The starting design was a 126-residue nanobody set against a flavodoxin-like domain-containing protein from Lactobacillaceae member Loigolactobacillus bifermentans, which it gripped mainly through CDR3. Every structure and outcome here was computed, and none was tested by experiment. Numbering runs sequentially along each chain, without an antibody scheme.

Target sequence: MYGGTCQFLNQGNTLLVARQIAVALQRPLVALQPVRAYETAYKTVLQRTQQELQQQQLPALKPLPQSLGQVTQLYLGFPVWWGHLPRPVVTFLKQQYALQVTLTPFCTHEGSHFGSTISELKQLVPAAELQPGLAIRGTNAWCAQRAIQHWLKK

Starting nanobody: QVQLVESGGGLVQAGGSLRLSCAVSGRTVSTLTVGWFRQAPGKEREFVATILGNGGSTLYADSVKGRFTISRDTAKNMVFLQMNSLKIEDTALYYCAVEDPSKLVRLGHPAAYGYWGQGTQVTVSS

The site centred on the target's helical K94. The binder's E99 formed a salt bridge with it, while K103 and L107 hydrogen-bonded to it through their backbones. Nearby, the binder's R106 bonded to the backbone of the target's loop residues Q96 and Y97, and L104 rested against the target's helical E120, Q123 and L124. The binder's P101 and S102 met the target's Q56, its CDR2 residue L52 met Q95, and its framework F47 met Y97. Each variant was made from the best design so far, called the template, and all substitutions are in the binder.

In terms of predicted binding, G53R in CDR2 was an improvement over the starting design. Glycine had made no steady contact, whereas arginine brushed the target's Q56, Q57 and L58. Its length may have helped it reach that loop, though such light contact explains little. G53R entered the template.

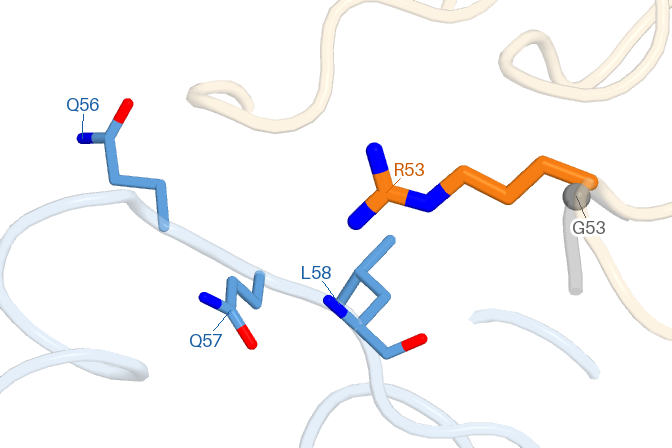
G53R beside the target's Q56, Q57 and L58, with the old side chain gray, the new one orange and target residues blue. Dashes in these pictures mark polar contacts in a single prediction; the text counts only contacts that most of the models share.

As a result of G108P in CDR3, predicted affinity increased. Proline lay against the target's Y97, where glycine had offered no lasting contact. The binder's F47, A61 and R106 lost contacts with that tyrosine, but its L59 gained one, N54 reached the target's A60, and V105 made a backbone bond to the target's K94. Giving the aromatic ring a side chain to lean on probably helped. G108P was kept.

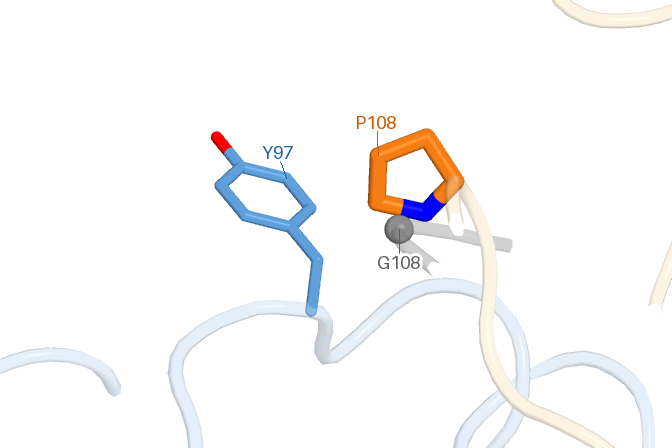
G108P with the target's Y97.

Carrying R53N in CDR2 and V105L in CDR3, the binder was predicted to be stronger than the template. Asparagine gave up the contact arginine had by then made with the target's L58, and leucine retained valine's backbone bond to the target's K94. Among other shifts, the binder's N54 bonded to the L58 backbone and F47 returned to the target's Y97. Neither substitution could be credited alone, and both were carried forward.

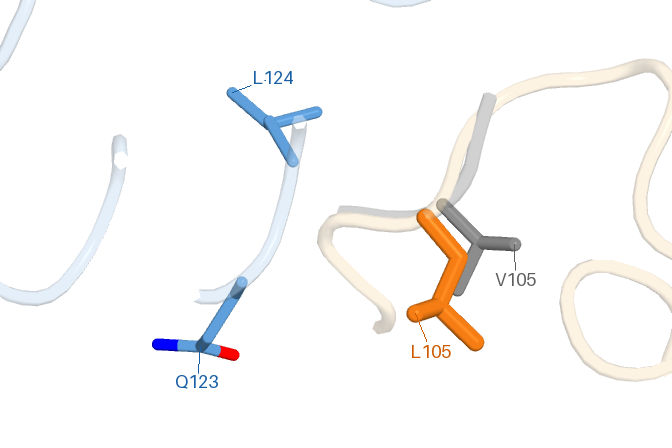
V105L with the target's Q123 and L124.

The binder bearing K103Q, R106D and P108L, all in CDR3, was predicted to underperform the template by far. No reliable placement on the target emerged. The replaced residues had engaged the target's K94, Q96 and Y97. Aspartate cannot donate side-chain hydrogen bonds as arginine does, which may have mattered, but the three changes could not be separated.

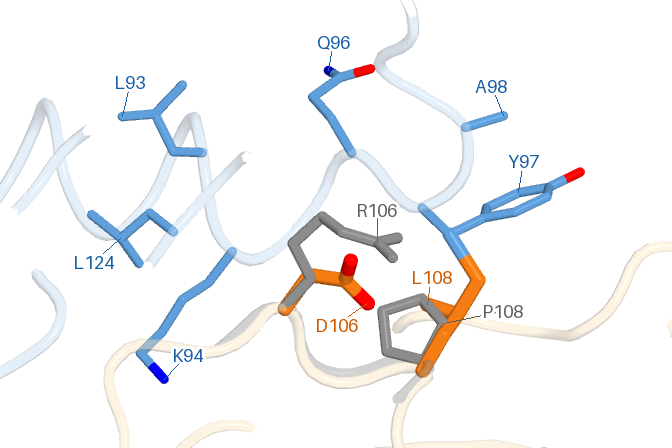
R106D and P108L with the target's L93, K94, Q96, Y97, A98 and L124.

For predicted binding, L59Q in CDR2 with R106E and P108I in CDR3 was a large step backward. Again the model could not dock the binder with confidence. Leucine had leaned on the target's Q95 and proline on Y97, and an acid once more replaced the arginine that bonded to the target's backbone. Any of these could have contributed.

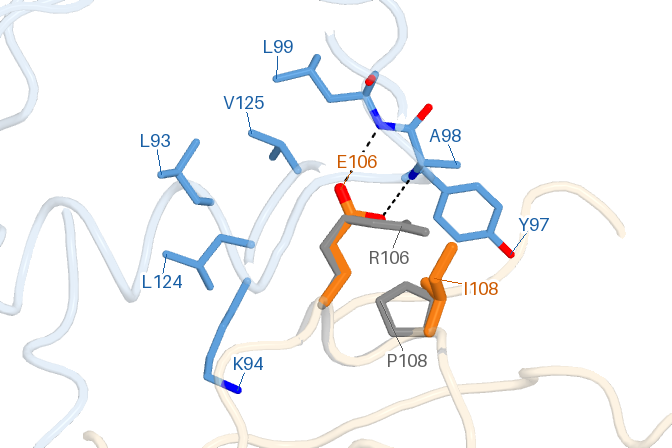
R106E and P108I amid target residues including K94, Y97 and L124.

With S57F in CDR2 and L105I in CDR3, predicted affinity fell sharply. Serine had grazed the target's A60 and Q95, and the bulkier phenylalanine grazed only Q95. Isoleucine kept the backbone bond to the target's K94. CDR3 gained contacts, but the binder's N54 lost its bond to the target's L58 backbone, which may have been part of the cost.

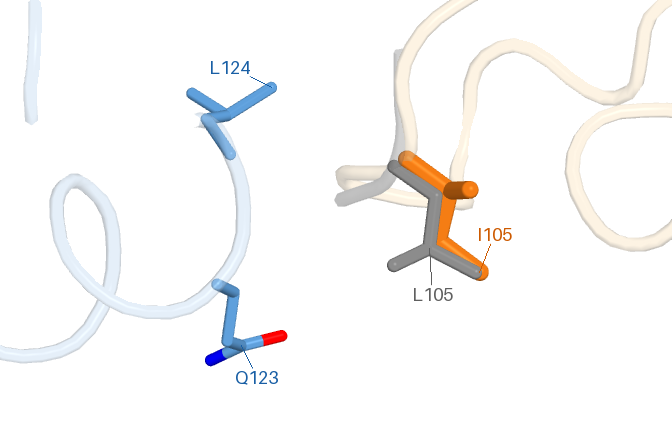
L105I with the target's Q123 and L124.

Carrying R106L alone, the binder was expected to be much weaker than the template. Leucine lay against the target's K94 but could not replace arginine's hydrogen bonds to the Q96 and Y97 backbone, and a new contact between the binder's P108 and the target's Q96 did not compensate. This suggested that position 106 needed a polar link to that loop.

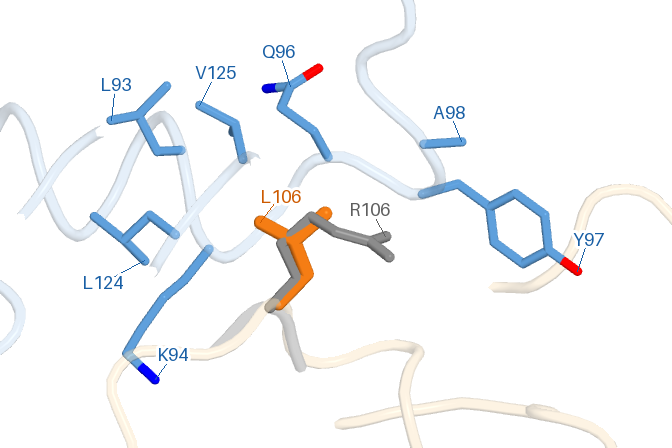
R106L amid target residues including K94, Q96 and Y97.

The binder bearing L59N and R106L fell far short of the template in the prediction. It found no dependable docking position. R106L was already costly alone, and replacing the leucine that touched the target's Q95 with a small polar residue may have loosened the fit further.

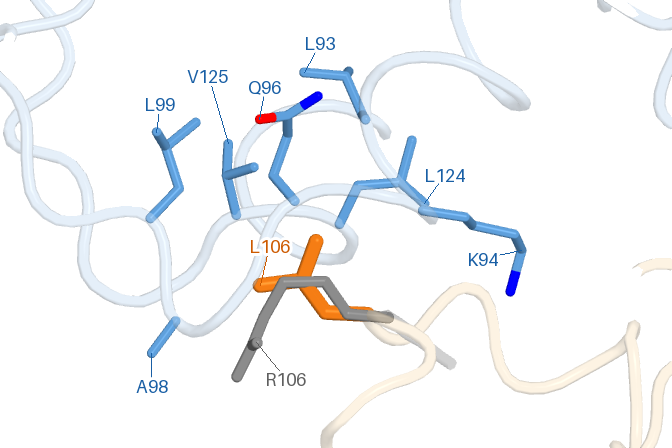
R106L amid target residues including L93, K94 and Q96.

In terms of modelled binding, L104S, L107D and P108M in CDR3 were a major setback. The complex could not be modelled convincingly. One leucine had covered the target's E120, Q123 and L124, the other had lain along K94, and the proline had met Y97. Trading both leucines for short polar side chains plausibly removed much of the nonpolar packing.

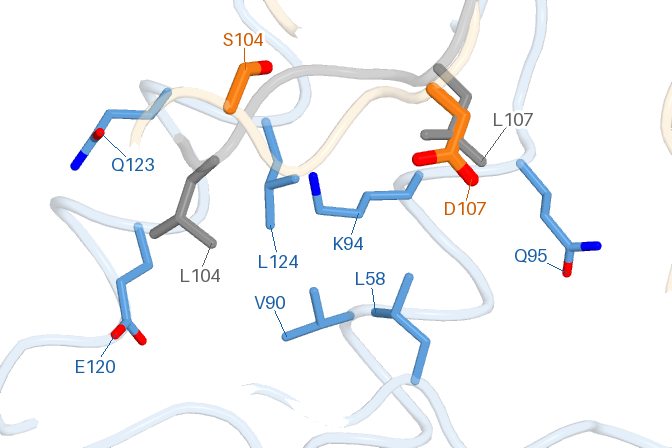
L104S and L107D, laid onto the template's pose, near target residues including K94, E120, Q123 and L124.

After K103L and P108K, predicted affinity held about level. Leucine preserved the backbone bond to the target's K94, an interaction that needs no particular side chain. Lysine still lay against the target's Y97 and added a bond to its backbone. Proline was therefore not essential at 108, at least in this pairing. The template stayed unchanged.

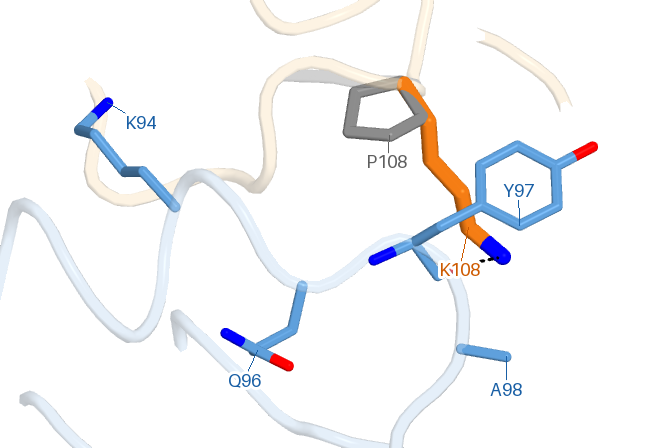
P108K with the target's K94, Q96, Y97 and A98.

Carrying L105Y, the binder was predicted to be far weaker than the template. The backbone bond to the target's K94 survived, and the contacts did not explain the drop. An aromatic ring may simply fit less well than leucine near the target's Q123 and L124.

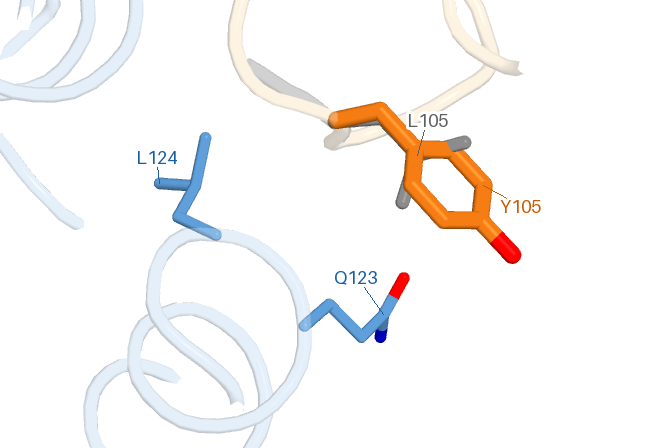
L105Y with the target's Q123 and L124.

The binder bearing L105Y and P108N was computed to trail the template badly. Tyrosine again kept the bond to the target's K94, and asparagine both touched Y97 and bonded to its backbone, but the binder's R106 lost its bond to the target's Q96. Since L105Y was costly by itself, this said little about asparagine.

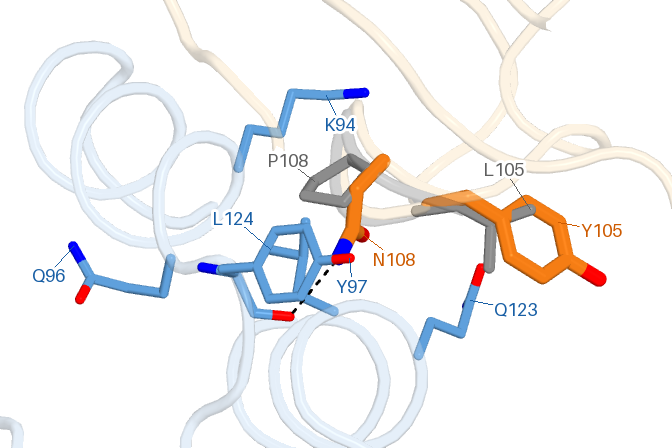
P108N and L105Y with the target's K94, Q96, Y97, Q123 and L124.

For predicted binding, L52Q in CDR2 was a long step backward. This single change left the binder without a trustworthy pose. Leucine had nestled against the target's L58 and Q95, and glutamine, similar in size but polar, probably could not supply that hydrophobic contact.

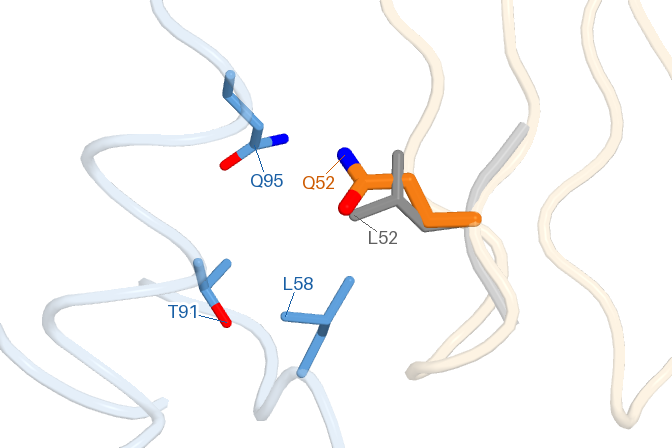
L52Q, laid onto the template's pose, with the target's L58, T91 and Q95.

As a result of N54Q in CDR2 with E99D and L105V in CDR3, predicted affinity dropped steeply. The binder shifted on the target. Glutamine still touched the target's A60 but bonded to the backbone of L61 instead of L58. Aspartate kept the salt bridge to the target's K94, and valine kept the backbone bond. Altered side-chain lengths may have forced the move, which cost the binder's F47 its contact with the target's Y97.

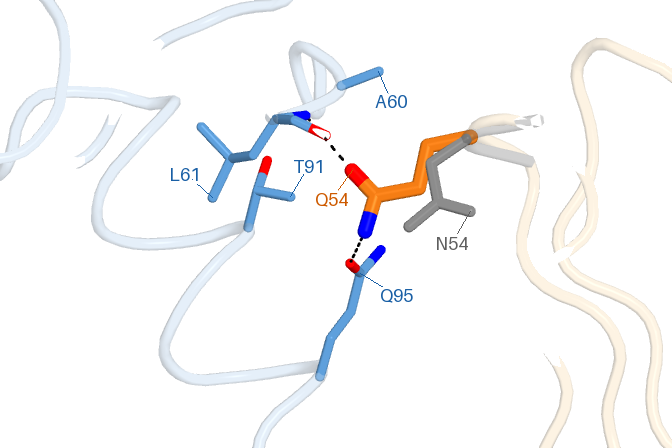
N54Q, with the old binder laid onto the new pose, beside the target's A60, L61, T91 and Q95.

Carrying L105F and R106N, the binder was expected to be much weaker than the template. Phenylalanine retained the backbone bond to the target's K94. Asparagine touched K94 and bonded to the target's L124 backbone, abandoning Q96 and Y97. Either the ring at 105 or the redirected bond could have been responsible.

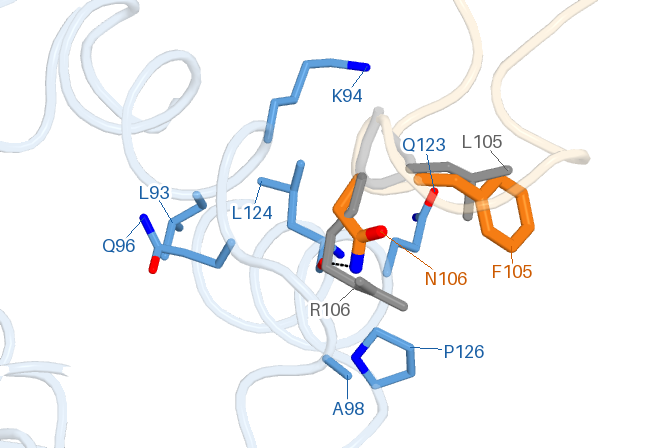
R106N and L105F amid target residues including K94, Q96, Q123 and L124.

The binder bearing N53R in CDR2 with S102D and R106T in CDR3 outperformed the template in the prediction. Arginine restored contact with the target's L58, and aspartate hydrogen-bonded to the target's Q56, which serine had only skimmed. Threonine lay against the target's K94 while keeping the bond to the Q96 backbone, something neither leucine nor asparagine had done. No single substitution could claim the gain, and all three entered the template.

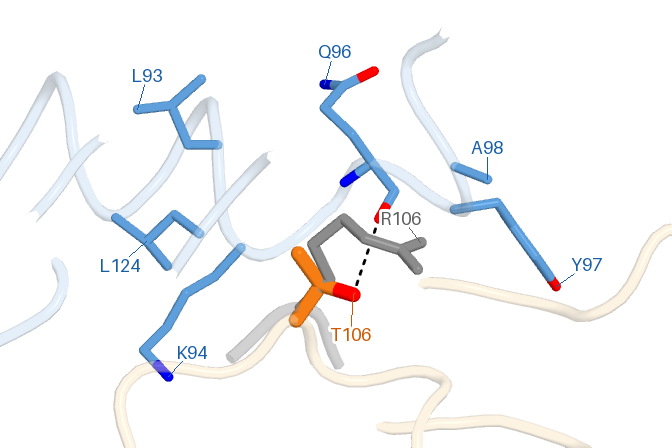
R106T amid target residues including K94, Q96 and Y97.

In terms of predicted binding, G55N in CDR2 was a large step backward. Where glycine had just brushed the target's L58 and A60, asparagine bonded to the L58 backbone and pressed on A60. However, the binder's N54 lost its own L58 bond and its contact with the target's Q57. The binder's R53 gained a bond to the target's Q56 backbone but came close to the like-charged R87. The added side chain seems to have disturbed its neighbours.

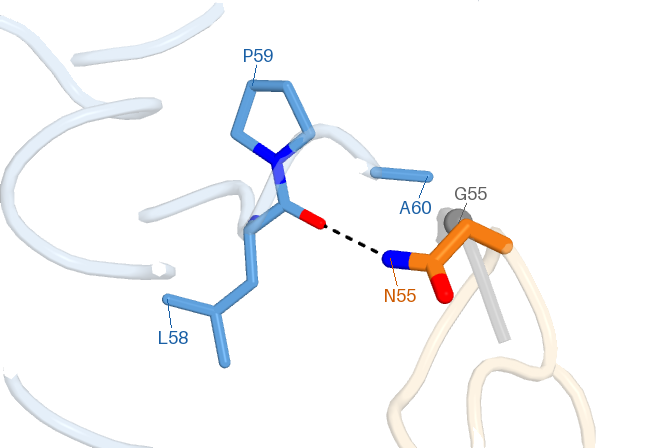
G55N with the target's L58, P59 and A60.

The best design overall thus differed from the start by G53R, S102D, V105L, R106T and G108P. It had a confidently modelled interface and was predicted to bind far better than the start.

Final nanobody: QVQLVESGGGLVQAGGSLRLSCAVSGRTVSTLTVGWFRQAPGKEREFVATILRNGGSTLYADSVKGRFTISRDTAKNMVFLQMNSLKIEDTALYYCAVEDPDKLLTLPHPAAYGYWGQGTQVTVSS

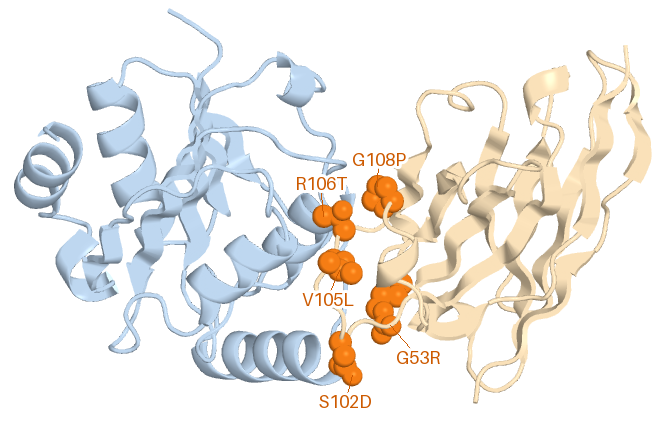
The final complex, with the target pale blue, the binder pale orange and side chains differing from the start as orange spheres.

The predictions favored a binder that surrounded the target's K94, with an acid at 99, backbone bonds from 105 and 107, and leucines at 104, 105 and 107. At 106 they favored arginine or threonine, both of which bonded to the target's Q96 backbone. At 108, proline or lysine could lie against the target's Y97, which the framework's F47, Y60 and A61 also engaged in the final design.

Facing the target's Q56 to L58 loop and Q95, the favored arrangement was leucine at 52 and 59, arginine at 53, asparagine at 54, glycine at 55 and aspartate at 102, though several of these were judged only in combination. The clearest things to avoid were glutamine at 52, asparagine at 55, tyrosine at 105 and leucine at 106, each predicted to be very costly alone. Acids at 106 and short polar replacements at 104 and 107 were also suspect, having appeared only in combined variants that could not be docked reliably.